# Mutations at the interface of a nanobody and an acetyltransferase

The target was [ribosomal protein bS18]-alanine N-acetyltransferase from *Paraferrimonas sedimenticola*.

Target sequence: MADLDAITAIEQTAHLAPWGDSSLQACFDEHHDFVGLFEGAKLQGYFVSHYVLDEASLLNICVAPNAQGKGLGNQLMQQVIAAAKRRQCASLFLEVRASNLAANKLYLRHGFVELAIRKGYYPGVDGSPREDARVMQLLLA

Starting nanobody, numbered sequentially along the chain: EVQLVESGGGLVQTGDSLRLSCAASGSISGILYDAWFRQAPGKQRELVARVYINGIEKYADFAKVRFTISRDTAKQTVYLQMSSLRPEDTAVYYCAVREFLDAYWGQGTQVTVSS

In silico complex, binder last:
Amino acid sequence: MADLDAITAIEQTAHLAPWGDSSLQACFDEHHDFVGLFEGAKLQGYFVSHYVLDEASLLNICVAPNAQGKGLGNQLMQQVIAAAKRRQCASLFLEVRASNLAANKLYLRHGFVELAIRKGYYPGVDGSPREDARVMQLLLA
Amino acid sequence: EVQLVESGGGLVQTGDSLRLSCAASGSISGILYDAWFRQAPGKQRELVARVYINGIEKYADFAKVRFTISRDTAKQTVYLQMSSLRPEDTAVYYCAVREFLDAYWGQGTQVTVSS
């Protein structure tokens, strides 16, 4: 099992609306990849992917705040894509807040394209209105 | 919750056309694509065509010229128009709907193409 406490700490500090422990625990099975990026024994970031049919969905990708700005997001995304390719997936999907400029830039850099906008998909942060999600796809085969 | 029901299968002759329909009951929010798969006796289920929510279509090589997938969003129905049918197209045809976390399958409709 991955270091749940370290993952929870990164999730709590890296996201505006972080996952809880029970949602993280539900992703430790054969239909998911739950992969950490380490420097020595210290978890620097992680990703969670889910697999259905010949398709992957990136559920979460996080870099610890003190490790940001070092290209680790790019490195994690390369590993996400490699894992999906090893499972012979035809596509990789993700959903992202429209306002998350850094994540959107990362995904566009790796060849993701917008499939759709889901209006009001995400709850608002700190009392703000609900926010749209961009649904993005990367073709792998 | 969500149920998919295929219809339009049957016995036809080589060269005939056939239109399969897949109606969804219930609400599906968050669709990524609709698809048709088929499974011939003794073979694994294989993709025929899919249409992504943004309208992009993908076809298996055997289907590219002869088959067309389409969607009527108002009716929650996806179609497979099959033309120039051949005996090797004989299979059970299944529709599928892919959403972000899961997929839903129909029960299948038999297509038999005689010489």

All structures and binding outcomes were computed predictions, and none was measured.

## CDR1 and CDR2 at target Glu55 and Phe93

The Y33D/Y52D candidate was predicted to perform far worse than the starting design, which served as the template. Binder Tyr33 (CDR1) and Tyr52 (CDR2) had both rested against target Phe93, with the former also touching target Glu55 and the latter hydrogen-bonding to target Ser91. The candidate could not be placed reliably, plausibly because the aspartates removed aromatic packing and brought negative charge near an acidic patch.

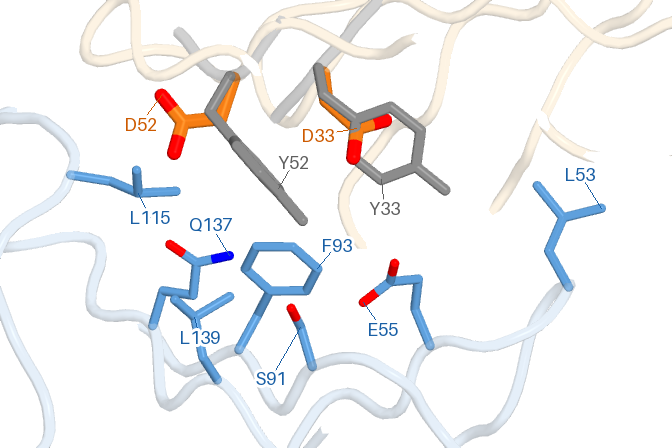
Y33D and Y52D are laid onto the template's pose near target Glu55 and Phe93, with old side chains gray, new ones orange and target residues blue. Here and below, any dashes link polar atoms that lie close in one sampled model; the text counts only contacts that most of the models share.

Given R50K and Y52W in CDR2, the binder was expected to bind far worse. Its Arg50 had formed salt bridges with target Asp54 and Glu55. Lysine kept the charge but lacked arginine's broad hydrogen-bonding group, while tryptophan replaced the Tyr52 hydroxyl with extra bulk. No dependable complex emerged, and either mutation could have been responsible.

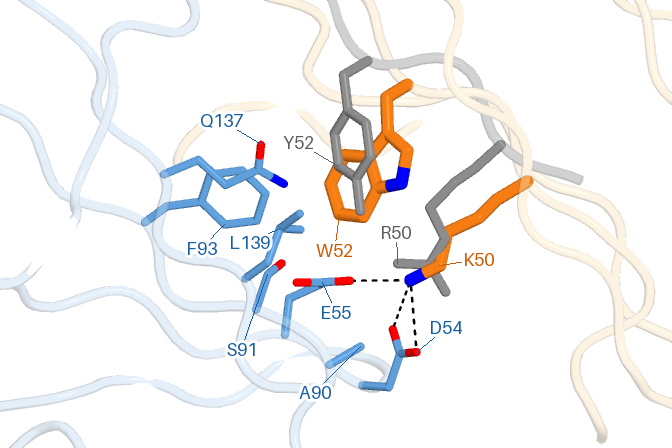
R50K and Y52W are shown with target Asp54, Glu55 and Ser91.

## CDR3 along the target's strands

With R98L and F100I in CDR3, predicted binding suffered. Binder Arg98 had hydrogen-bonded to target Ser57, as had the backbone of Phe100, a residue that lay across target Ser57, Leu59, Phe93, Leu94 and Glu95. Both bonds disappeared: Leu98 touched target Val52 and Glu55, and Ile100 reached only Ser57 and Glu95. Binder Tyr33 also left target Phe93, suggesting a generally looser fit.

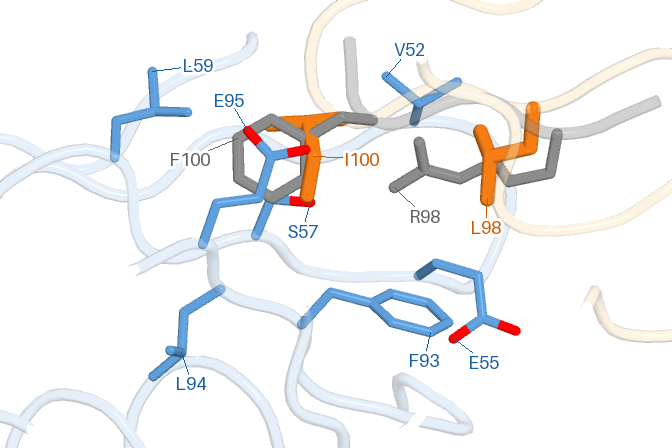
R98L and F100I are shown with target Val52, Ser57 and Glu95.

The K58L/F100M form performed worse than the template in the predictions. Binder Lys58 (CDR2) had only grazed target Leu139, whereas Phe100 had been extensively packed. Without a trustworthy pose, the loss could not be assigned to either the removed charge or the removed ring.

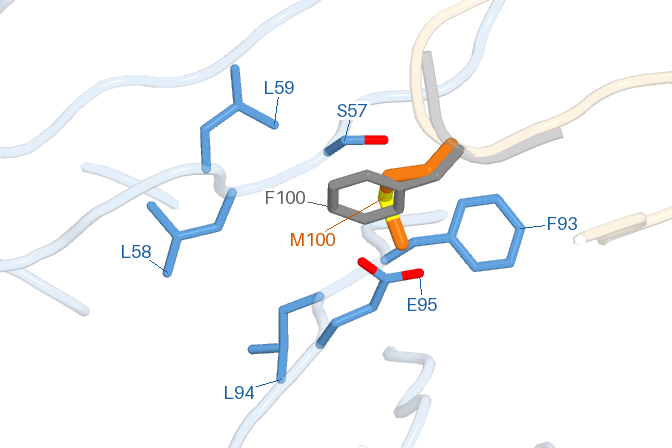
F100M is shown with target Ser57, Leu59 and Phe93.

F100Y alone was likely to weaken binding. It added only a hydroxyl to the binder's ring, yet left the placement uncertain. A longer, polar-tipped side chain may have been poorly accommodated near target Leu59 and Phe93.

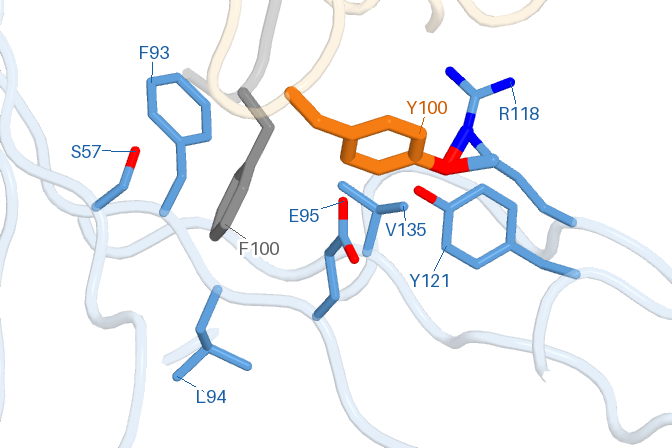
F100Y is shown with target Phe93, Glu95 and Arg118.

Under I53S and F100W, modelled binding also declined. Serine shortened binder Ile53 (CDR2), which had leaned on target Leu115, and tryptophan enlarged the ring at binder position 100. Lost hydrophobic contact and crowding were both possible, but no reliable structure distinguished them.

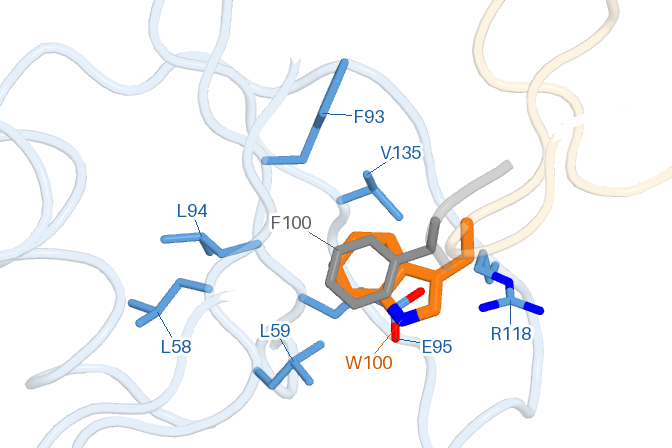
F100W is shown with target Leu59, Phe93 and Glu95.

## The loops surrounding target Phe93

The Y33K candidate was computed to perform far worse than the template, still the starting design. Although lysine might have paired with target Glu55, no convincing complex formed. Opposite charge alone apparently could not replace the binder tyrosine's contacts with target Glu55 and Phe93.

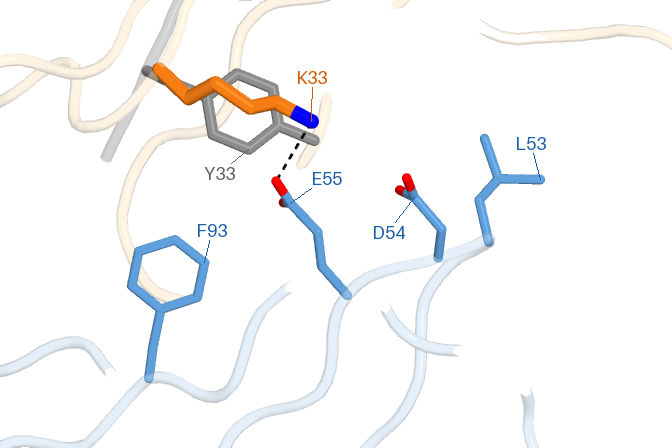
Y33K is shown with target Asp54, Glu55 and Phe93.

A binder given L32E and Y52A was expected to bind far worse. Its Leu32 (CDR1) and Tyr52 had both covered target Phe93, and the mutant had no credible pose. Charging one residue and truncating the other probably deprived that target ring of nonpolar partners.

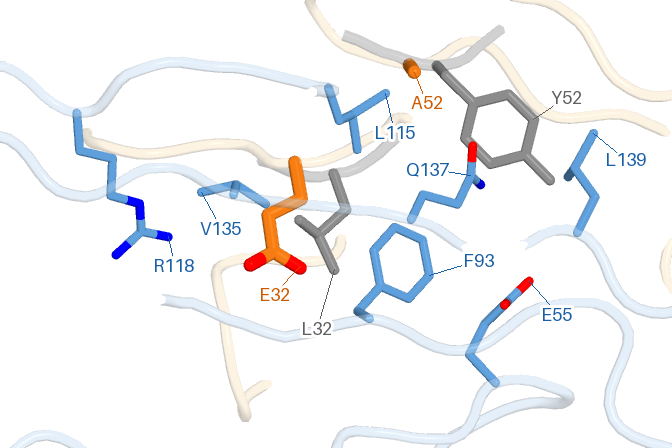
L32E and Y52A are shown with target Phe93, Leu115 and Val135.

For F100Y with L101Y, predicted binding suffered severely, and the binder's placement was unresolved. Both original CDR3 residues had contacted target Leu59. The loss exceeded that of F100Y alone, suggesting that a bulky ring at binder position 101 carried an additional cost in this pairing.

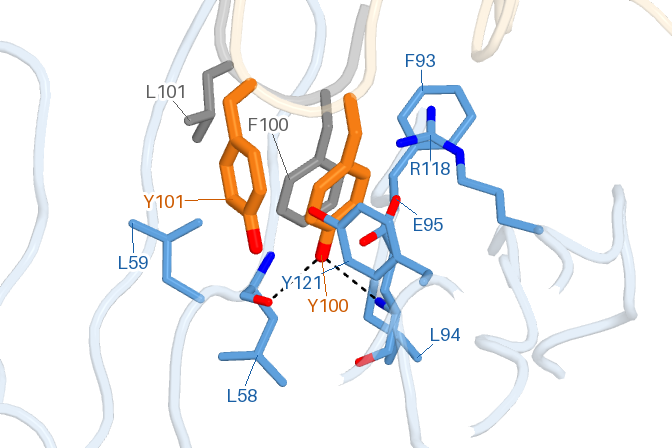
F100Y and L101Y are shown with target Leu59, Phe93 and Tyr121.

The Y33Q form was predicted to outperform the template and replaced it. Binder Gln33 exchanged tyrosine's packing for a hydrogen bond to target Glu55. Binder Leu32, Tyr52 and Arg98 also gained contacts with target Val135, Leu139 and Phe93, respectively. An aromatic ring was thus dispensable here, and a neutral amide seemed to suit this partly nonpolar site better than a charged group.

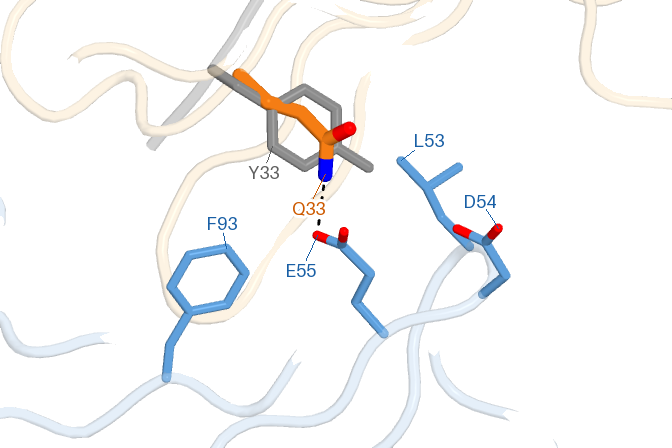
Y33Q is shown with target Glu55 and Phe93.

## CDR3 and the tip of CDR2

Adding R98I and F100N to the Gln33 template was expected to make binding far worse. Binder Arg98 had hydrogen-bonded to target Ser57 and the backbones of target Val52 and Glu55, which an isoleucine side chain could not do. Asparagine meanwhile put a small polar group in place of the well-packed Phe100. No secure pose was found, and the two effects were not separated.

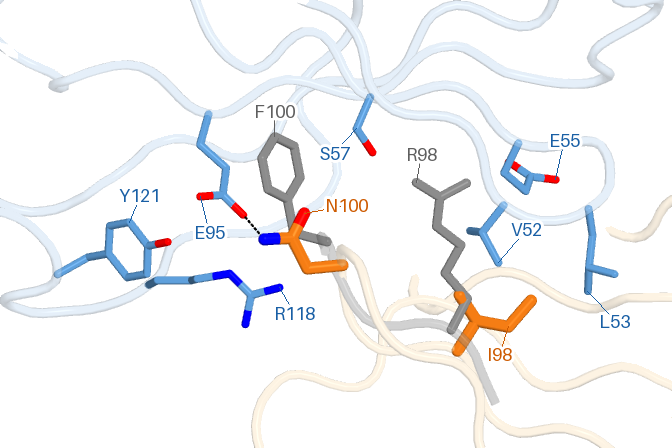
R98I and F100N are shown with target Val52, Glu55 and Ser57.

With L101R, computed binding was essentially unaffected, and the mutation was not retained. Binder residue 101 kept its backbone hydrogen bond to target His50, an interaction needing no particular side chain. New contacts of Arg101 with target Leu59, and of binder framework Phe37 with target Leu53, brought no evident benefit.

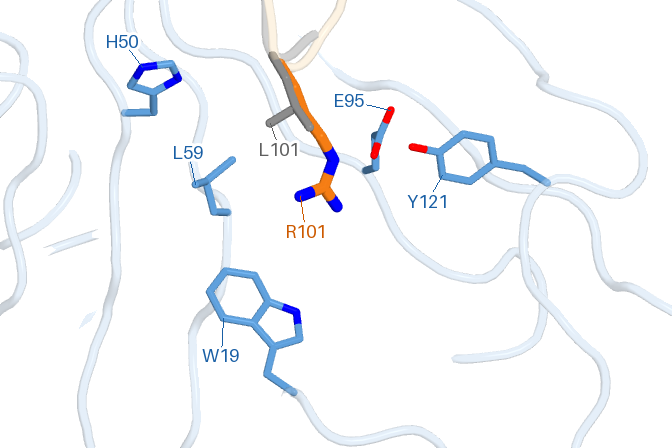
L101R is shown with target His50 and Leu59.

The N54R candidate fared far worse than the template in the predictions. Binder Asn54 (CDR2) had sat against target Leu115, whereas the mutant could not be positioned with confidence. A long, charged side chain may have fitted poorly beside that leucine.

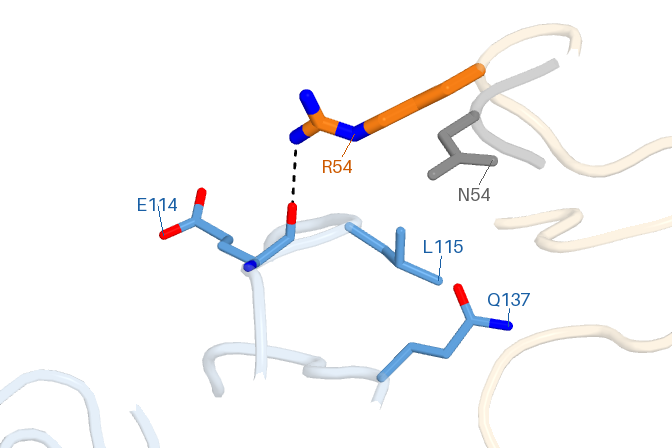
N54R is shown with target Glu114, Leu115 and Gln137.

Given R98L and F100M, the binder was expected to bind better, and both mutations entered the template. Leu98 gave up arginine's hydrogen bonds and touched only target Leu53. Met100 kept the backbone bond to target Ser57 and all of phenylalanine's packing except with Leu59. Binder Leu101 now lay against target Leu59 and His50, though without its backbone bond, and binder Tyr52 regained its bond to target Ser91. Binder Leu32 and Ala103 lost contact with target Val135 and Leu53, respectively.

Flexible methionine may have followed this surface better than branched isoleucine. However, each mutation had appeared in a poorer candidate with another partner and with Tyr33, so the gain could have depended on their pairing, on Gln33, or on both.

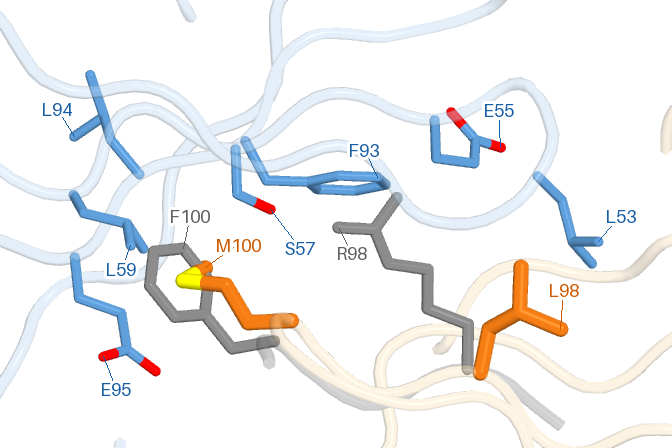
R98L and F100M are shown with target Leu53, Ser57 and Phe93.

With I53V and D102A, predicted binding improved, and both were kept. Binder Val53 preserved isoleucine's contact with target Leu115, while binder residue 102 (CDR3) scarcely reached target Val52 before or after. These contacts did not explain the gain.

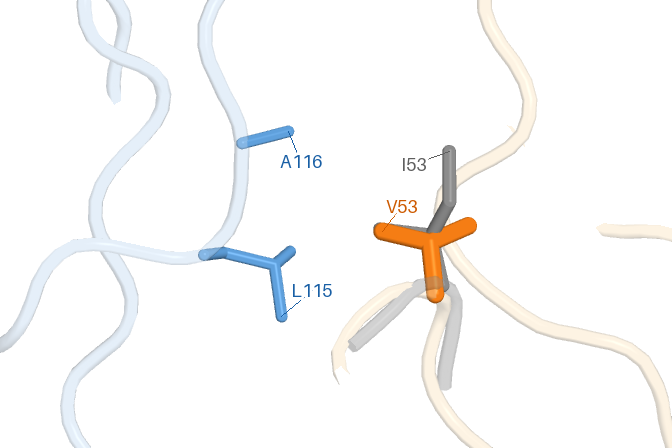
I53V is shown with target Leu115 and Ala116.

## The interface as a whole

The best design carried Y33Q, I53V, R98L, F100M and D102A. It had a confidently modelled interface and was predicted to bind far better than the starting nanobody.

Final sequence: EVQLVESGGGLVQTGDSLRLSCAASGSISGILQDAWFRQAPGKQRELVARVYVNGIEKYADFAKVRFTISRDTAKQTVYLQMSSLRPEDTAVYYCAVLEMLAAYWGQGTQVTVSS

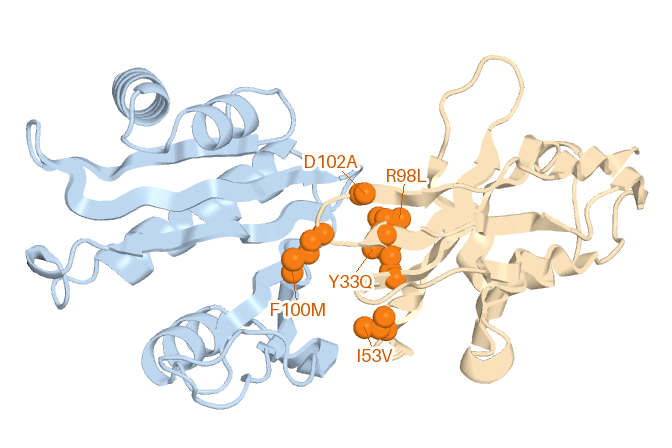
The final complex is shown with the target pale blue, the binder pale orange and the mutated side chains as orange spheres.

The predictions favored hydrophobic cover over the target's strands, with specific polar partners for its acidic residues. Binder Leu32, Tyr52 and Met100 surrounded target Phe93, while binder Arg50 paired with target Asp54 and Glu55, and neutral Gln33 hydrogen-bonded to the latter. Target Leu53 was met by binder Leu98 and framework Phe37 and Trp105, and target Leu115 by the binder's compact Val53 and Asn54. Binder position 100 was best served by a nonpolar side chain with broad reach, either phenylalanine or, alongside Leu98 and Gln33, methionine.

In the binder, single mutations argued against lysine at 33, arginine at 54 and tyrosine at 100. Paired mutations argued, less specifically, against acidic residues near target Phe93, against replacing binder Arg50 or Tyr52, and against isoleucine, asparagine or tryptophan at binder position 100.